# Designing a nanobody against a patch of grease and acid on a Ni/Fe hydrogenase

The target is a Ni/Fe hydrogenase from Balneolaceae, possibly a single domain of it. The site poses a mixed chemical problem. Its strands offer greasy side chains such as F4, L58 and L73, helical segments contribute L138 and F143, and acidic residues, D141 and E145, sit close by. A binder has to bury hydrophobic surface and answer negative charge within one small footprint.

The binder is a nanobody. At the start, its CDR2 leans on the greasy strands through I53 and L54, while R96 and R98 in CDR3 form salt bridges with the target's E145. Every structure and every outcome here is computed, not measured, so experiments could disagree. Numbering is sequential along each chain, not an antibody scheme.

Target sequence: MEKFLLIGVGNSGRADDGLGWLFLDEIKKRYPGIFITEYRYQLQVEDAELISHYDSVLFIDATQEKIPGGCALRPCESSGSFFYSSHLQSPEAIVYLSEELYGRTPVACTLHICGYEWELGEKPEKTALENLERALQLFHDTFFENAGPAIYKQKTEPVTL

Starting binder sequence: QVQLVESGGGLVQAGGSLRLSCAASGSIGNIIIMGWYRQAPGKQRELVATINILGRTNYADSVKGRFTISRDNAKNTVYLQMNSLKPEDTAVYYCRHRVSEYGETYSYWGQGTQVTVSS

A model of the two together, with the target as the first chain:
Amino acid sequence: MEKFLLIGVGNSGRADDGLGWLFLDEIKKRYPGIFITEYRYQLQVEDAELISHYDSVLFIDATQEKIPGGCALRPCESSGSFFYSSHLQSPEAIVYLSEELYGRTPVACTLHICGYEWELGEKPEKTALENLERALQLFHDTFFENAGPAIYKQKTEPVTL
Amino acid sequence: QVQLVESGGGLVQAGGSLRLSCAASGSIGNIIIMGWYRQAPGKQRELVATINILGRTNYADSVKGRFTISRDNAKNTVYLQMNSLKPEDTAVYYCRHRVSEYGETYSYWGQGTQVTVSS
């Protein structure tokens, strides 16, 4: 059985910085008892041990990056080079440490949700909540797409990005 | 522009094996699902196997236990190991990369590779 961990990162007291936690709240509401979730203000070195017990890990975090469409799901590659200026606690660094310290690397990715308001005590911004819903849909579409005999209808030509 | 290139198809005796691979010939964005589909003459295209960005695999019931999908993330390449092949597996096999960007999902399809399984 696949062991799958969801880690929401952020601060629910700071408007859109709470989007990772809001994502987990919605997952637990929509899929009660299905997913293992962990809430974090920020990732810590100890999380490398935690994730070493899982086959796959999804990190969910708000971002100030302007992503067309409001969210993105991106591979999380193991990298020691992510120590350059930001955090030893980046998802990529934690995955790197999981391999280096515990001999195991989960398949990992990060779900980024665009936020716009970051002040303590402020409510999440309306557009950020719309991005949250898009992220929930992207998660559903990625995780619950089933194989099986079915009539399949798709575009027959590549679509330019 | 991105092109997906399948390889590994051909003629094989029943009970044999083939390994298909599919590589992208360009920069391809945020891939969320890679997969294999097949279309036999006179039938609709059907899903065979998928593997998503989270490592989860799904298989059609008709191929479970015989086919294995895998991926090489560094090369954006997907593979289909087909064992214990049957005449009913005869089809054109297409690879697909499903990409999510700009709030929308796009698919890139290969041109297909013929797999023929003889009795």

Each step changes the best design so far and is judged against it. The mutation and the old contacts come first, leaving room for a guess.

## Step 1: G55R

Binder residue 55 sits in CDR2. As glycine it has no side chain and only grazes the target's V107. The mutation puts a long, positively charged side chain there.

Given G55R, the variant is expected to surpass the starting design in binding the target, so it becomes the best design so far. R55 itself touches only lightly, at the target's E2 and V107. The pose also shifts: binder N30 now hydrogen-bonds through its side chain to the backbone of L73, Y37 hydrogen-bonds to E145, and L54 reaches V107, while I53 lets go of R74. A positive charge near acidic E2 may help, though the contact is slight.

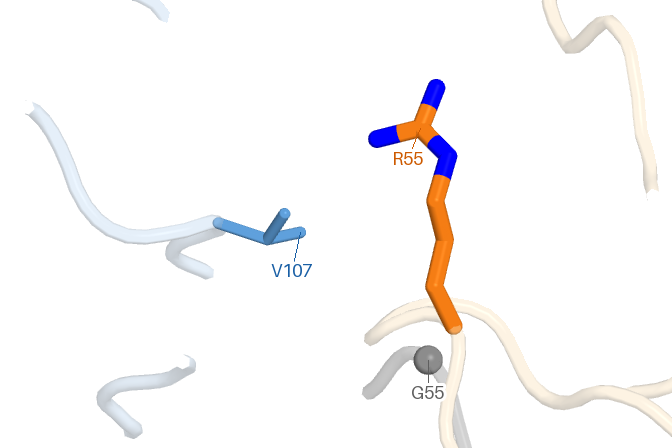
Close-up of G55R, with the old side chain in gray, the new one in orange and the target's V107 in blue. Here and below, any dashes link polar atoms that lie close in one sampled model; the description keeps to bonds found in a majority of the models.

## Step 2: R98L + Y102W + T105Y

All three positions are in CDR3. R98 hydrogen-bonds to the backbone of the target's D141 and forms a salt bridge with E145. Y102 lies against P68, and T105 only brushes D141. The mutations replace a charge with a greasy side chain and enlarge two neighbors.

Flag on R98L + Y102W + T105Y: possible affinity loss, and a large one by prediction. The best design so far stays as it was. The model settles on no reliable pose, so there are no new contacts to interpret. Losing the arginine's charge beside two acids is a plausible contributor, but the three changes cannot be separated.

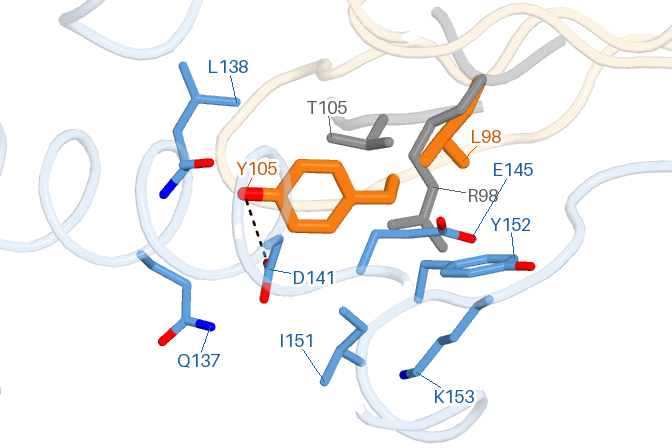
Close-up of R98L and T105Y, with target residues including L138, D141, E145 and Y152.

## Step 3: N30Y + R98L + Y108R

N30, in CDR1, holds the backbone of the target's L73 through its side chain. R98 again bridges to E145 and hydrogen-bonds to the backbone of D141. Y108, late in CDR3, has no lasting contact with the target.

When N30Y + R98L + Y108R is applied, contact with the target should weaken severely, and the mutations are not kept. Once more the predicted placement is too uncertain to read contacts from. R98L is common to this step and the last, which fits a need for positive charge here, but neither step tests it alone.

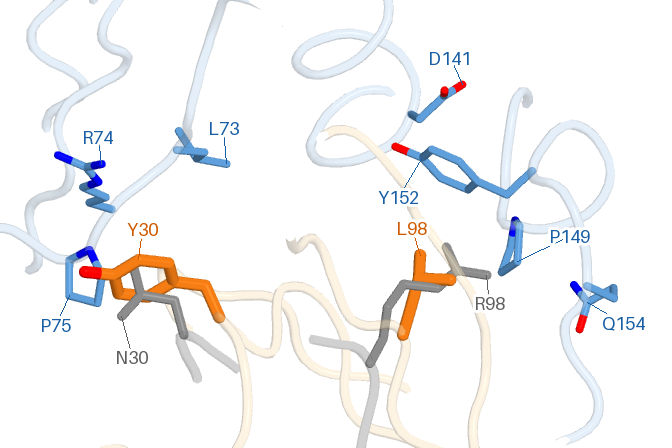
Close-up of N30Y and R98L, with target residues including L73, P75, D141 and Y152.

## Step 4: S107T

S107 lies near the end of CDR3 and makes no steady contact with the target. Threonine keeps the hydroxyl and adds a methyl group.

According to the structural model, S107T leaves binding to the target essentially unaffected, and the best design so far stands. The pose moves somewhat, but T107 finds no steady partner either. A small change away from the contact surface would be expected to matter little.

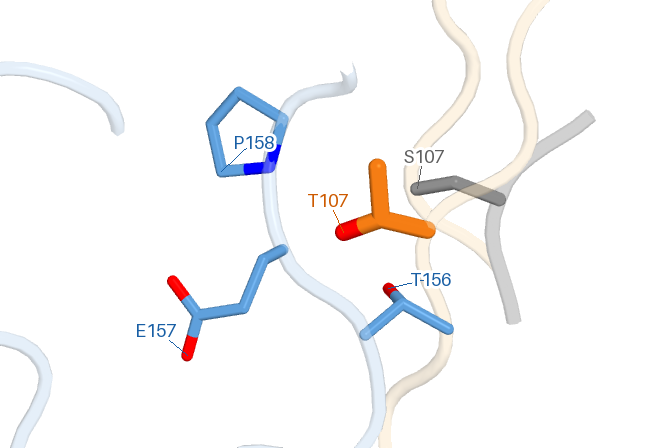
Close-up of S107T, with the target's T156, E157 and P158.

## Step 5: L54I

L54, in CDR2, is buried among the target's F4, V107, A108, C109 and F143. Isoleucine is equally greasy and has the same number of atoms, but it branches closer to the backbone.

After L54I, the binder is predicted to bind more loosely, so leucine stays. I54 still packs against F4, V107, C109 and F143, and it swaps A108 for S56. Around it the pose shifts: Y37 loses its hydrogen bond to E145 and R56 comes away from F4 and F143, though I53 regains R74. Since hydrophobicity hardly changes, side-chain shape is the likelier cause.

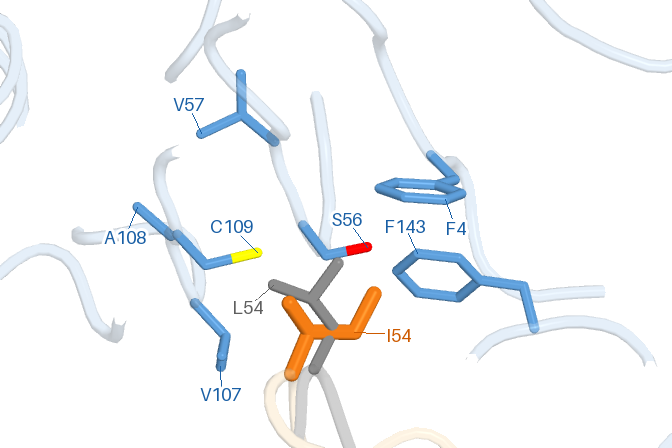
Close-up of L54I, with target residues including F4, V107, A108, C109 and F143.

## Step 6: S107Y

The same CDR3 serine, still without a steady partner on the target, is now replaced by a large aromatic residue.

S107Y yields a binder that, compared to the best design so far, is predicted to grip the target just as firmly. It is not carried forward. Y107 does find new contacts, packing against the target's Q154 and pairing backbone to backbone with K155. The contacts alone do not explain why these additions bring no expected gain.

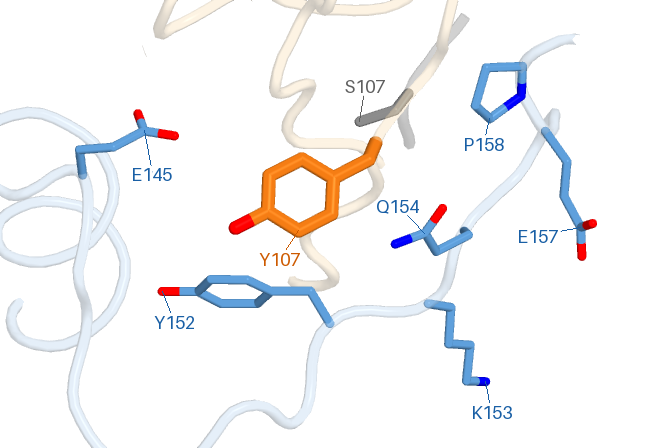
Close-up of S107Y, with target residues including Y152, K153 and Q154.

## Step 7: I33V

I33, in CDR1, rests against the target's T142 and E145. Valine is the same kind of side chain, one carbon shorter.

Given I33V, the variant is expected to surpass the best design so far by a wide margin, and it takes over that role. V33 keeps T142 but gives up E145. The pose shifts, and CDR2 gains: R55 now packs on V107, and the side chain of R56 hydrogen-bonds to the backbone of E2. Since residue 33 itself loses a contact, the benefit may come from the smaller side chain allowing this resettling.

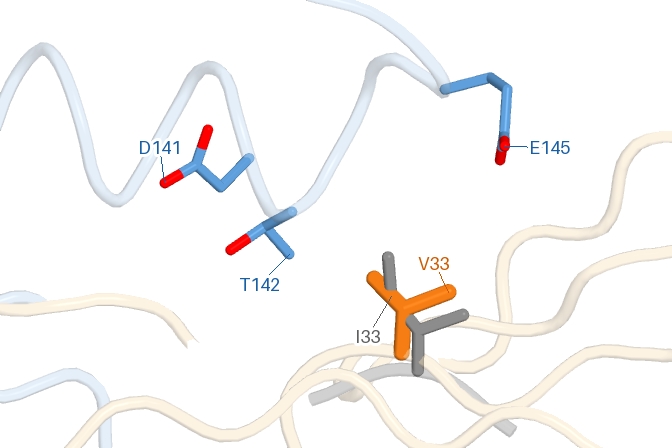
Close-up of I33V, with the target's D141, T142 and E145.

## Step 8: I53V

I53, in CDR2, sits on the target's L73, P75 and C109. This mutation, too, trims one carbon from an isoleucine.

Flag on I53V: possible affinity loss, according to the prediction, so isoleucine remains. V53 still reaches L73 and C109 but no longer P75. The likely reason is simple size, with a shorter side chain covering less of this greasy surface.

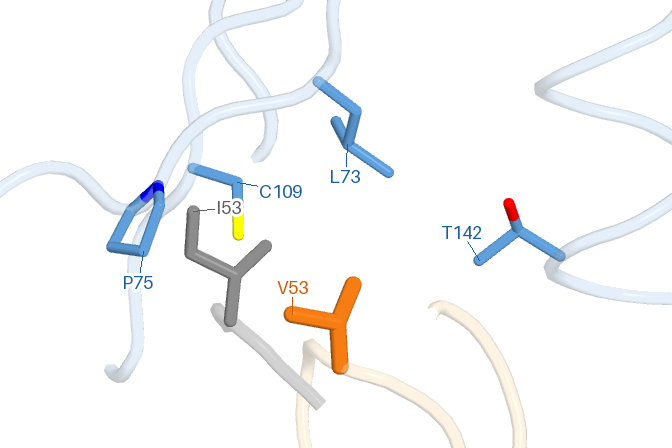
Close-up of I53V, with the target's L73, P75, C109 and T142.

## Step 9: V33A + T50F + G103P

V33 in CDR1 packs on the target's T142. T50 in CDR2 only skims E145, and G103 in CDR3 lies lightly against P68 and G69. The mutations shrink the first, greatly enlarge the second and stiffen the third.

When V33A + T50F + G103P is applied, contact with the target should weaken, and the best design so far is unchanged. A33 loses T142 and merely grazes E145, F50 packs against E145, and P103 has no steady contact, although Y102 now reaches G69. The lost packing at 33 may contribute, but the blame cannot be divided among the three.

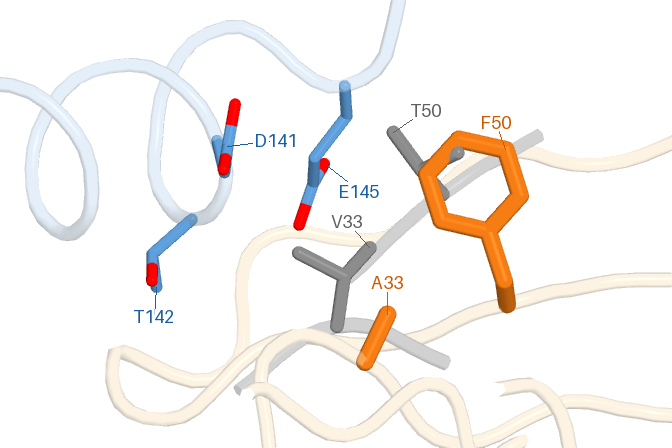
Close-up of V33A and T50F, with the target's D141, T142 and E145.

## Step 10: G103M

G103 is now changed by itself. It still lies lightly against the target's P68 and G69, and methionine gives it a long, flexible side chain.

According to the structural model, G103M sharply decreases binding to the target, and glycine is retained. The prediction offers no trustworthy pose, so the contacts cannot show why. There may simply be too little room for a bulky side chain so close to the target.

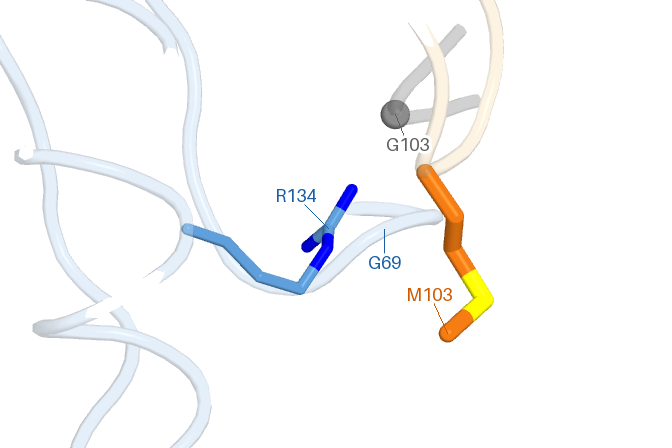
Close-up of G103M, with the target's G69 and R134.

## Step 11: R56F

R56, in CDR2, hydrogen-bonds through its side chain to the backbone of the target's E2 and lies over F4 and F143. Phenylalanine gives up the charge and the hydrogen bond for an aromatic ring.

After R56F, the binder is predicted to bind about as before, and the best design so far keeps its arginine. F56 packs on E2, F4, S56, F143 and Y152. Elsewhere, the backbone of L54 hydrogen-bonds to S56 and R98 gains a salt bridge with D141, while R55 leaves V107. Extra aromatic packing may roughly offset the lost polar contact.

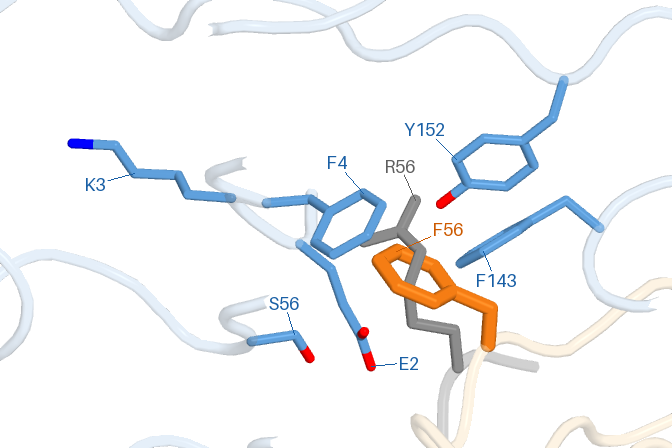
Close-up of R56F, with target residues including E2, F4, S56, F143 and Y152.

## Step 12: Y102F

Y102, in CDR3, packs on the target's P68. The mutation removes only its hydroxyl group and keeps the ring.

Y102F yields a binder that, compared to the best design so far, is predicted to grip the target about as firmly, and it is not adopted. F102 packs on P68 just as tyrosine does. The ring probably does the work here, as the hydroxyl has no steady partner on the target.

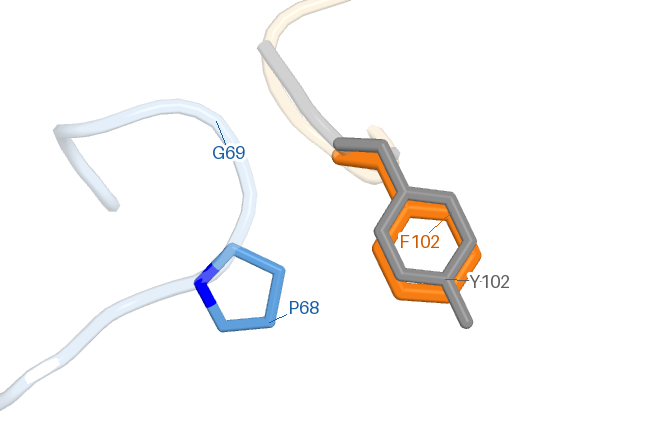
Close-up of Y102F, with the target's P68 and G69.

## Step 13: R56F + N58F + S100A

R56F returns with two companions. R56 has the contacts described in step 11, N58 in CDR2 has no steady contact, and S100 in CDR3 only brushes the target's L138.

Given R56F + N58F + S100A, the variant is expected to surpass the best design so far, and all three mutations are carried forward. F56 packs as it did alone, F58 covers N146 and A147, and A100 still just touches L138. L47 also packs on N146, T50 hydrogen-bonds to it, and R98 bridges to D141, while T105 loses its hydrogen bond to D141. R56F alone was predicted to be roughly neutral, so the gain probably depends on N58F, S100A or the combination.

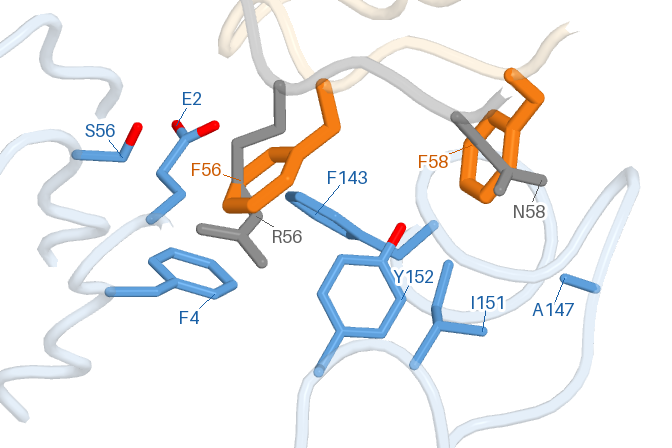
Close-up of R56F and N58F, with target residues including F4, F143, A147 and Y152.

## Step 14: T105V

T105, in CDR3, packs on the target's D141. Valine has nearly the same shape but no hydroxyl.

Flag on T105V: possible affinity loss by prediction, so threonine stays. V105 still packs on D141, yet R98 loses its salt bridge with that residue and packs on E145. A purely greasy side chain is probably a poorer neighbor for an acid.

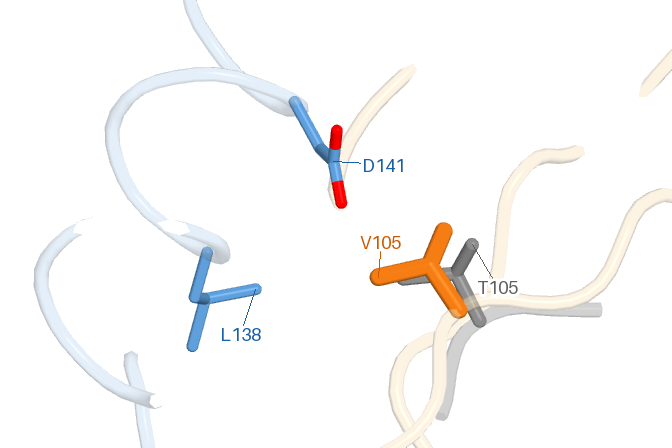
Close-up of T105V, with the target's L138 and D141.

## Step 15: N52D + L54Y + V99T

N52, in CDR2, hydrogen-bonds through its side chain to the backbone of the target's T142 and packs on T142 and F143. L54 fills the greasy site described in step 5. V99, in CDR3, has no steady contact.

When N52D + L54Y + V99T is applied, contact with the target should weaken drastically, and none of the three is kept. No dependable pose emerges. Aspartate's negative charge in an already acidic neighborhood may hurt, but this step cannot isolate it from the other changes.

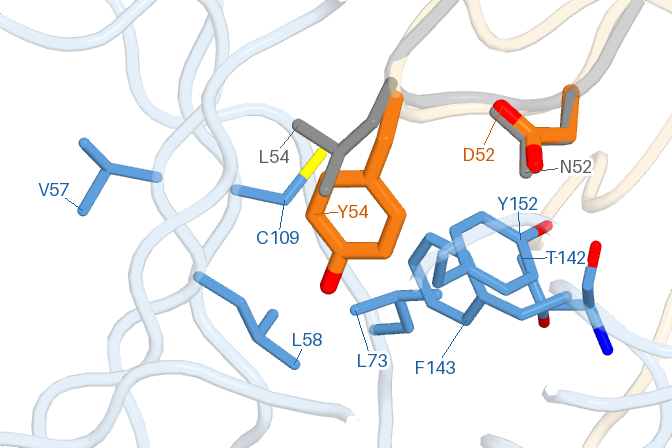
Close-up of N52D and L54Y, with the variant laid onto the earlier design's pose and target residues including L73, C109, T142 and F143.

## Step 16: L54A

L54 still packs on the target's F4, V107, A108, C109 and F143. Alanine cuts that side chain back to a single methyl group.

According to the structural model, L54A decreases binding to the target, and leucine remains. A54 packs only on F143, though its backbone hydrogen-bonds to S56 and neighboring I53 picks up R74. Those gains apparently do not make up for the lost greasy contact.

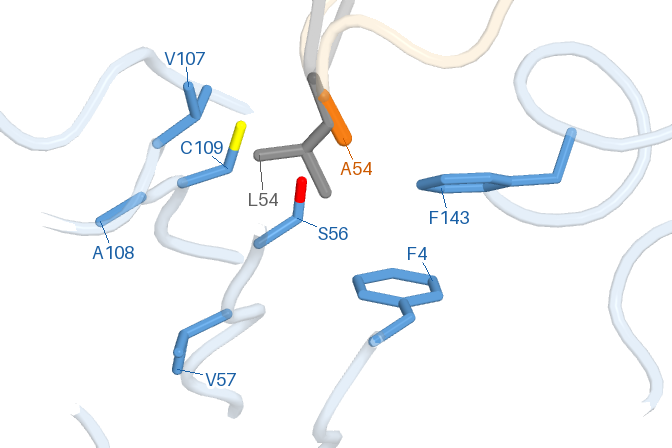
Close-up of L54A, with target residues including F4, V107, A108, C109 and F143.

## Step 17: F58T

F58, introduced in step 13, packs on the target's N146 and A147. Threonine is smaller and more polar.

After F58T, the binder is expected to bind more loosely, so phenylalanine stays. T58 has no steady contact, and T50 loses its hydrogen bond to N146. The broad ring probably covers this loop in a way a short side chain cannot.

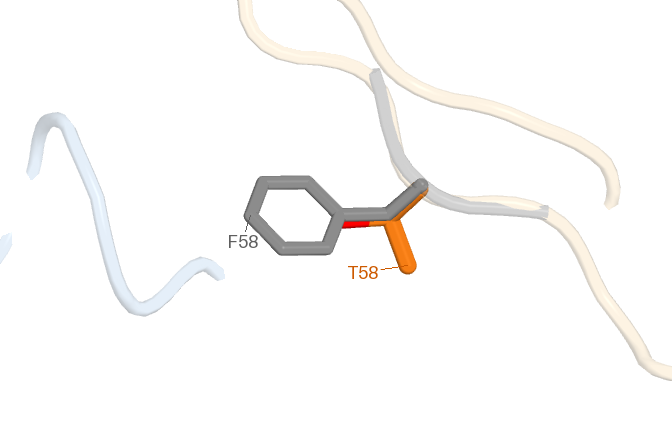
Close-up of F58T, with the old binder laid onto the new pose and no target residue close enough to be drawn.

## The final design

The best design overall is the one from step 13. It carries I33V, G55R, R56F, N58F and S100A, and is predicted to bind far better than the starting design.

Final binder sequence: QVQLVESGGGLVQAGGSLRLSCAASGSIGNIIVMGWYRQAPGKQRELVATINILRFTFYADSVKGRFTISRDNAKNTVYLQMNSLKPEDTAVYYCRHRVAEYGETYSYWGQGTQVTVSS

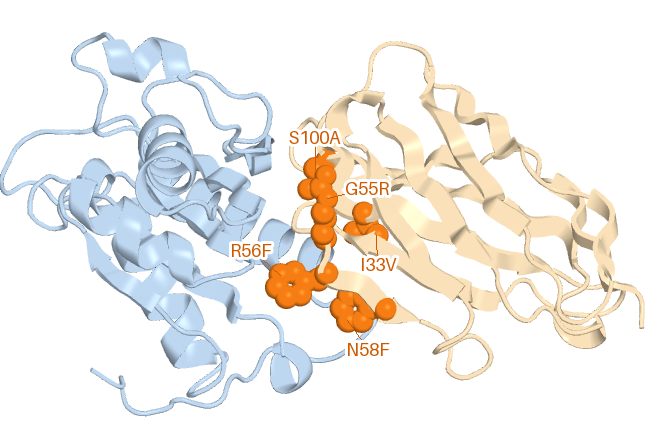
The whole final complex, with the target in pale blue, the binder in pale orange and the side chains that differ from the start as orange spheres.

## What this target wants from a binder

The predictions favor a CDR2 that meets the greasy strands with well-fitted hydrophobic side chains. Leucine at 54 is the clearest case, since both isoleucine and alanine are expected to cost binding. Isoleucine suits 53 better than valine, yet valine suits 33 better than isoleucine, so more bulk is not always better. Phenylalanine at 58 is favored over threonine, while at 56 arginine and phenylalanine look about equal when swapped alone. Arginine at 55 is favored over glycine.

In CDR3, the arginines at 96 and 98 face the target's acids. Keeping 98 positive looks prudent, though its loss was seen only alongside other changes, and 96 was never varied. Threonine at 105 is preferred to valine, and an aromatic ring at 102 is enough with or without its hydroxyl. Position 107 tolerates change without evident benefit.

The main things to avoid are a bulky side chain at 103, trimming at 53 or 54, and, more tentatively, added negative charge at 52.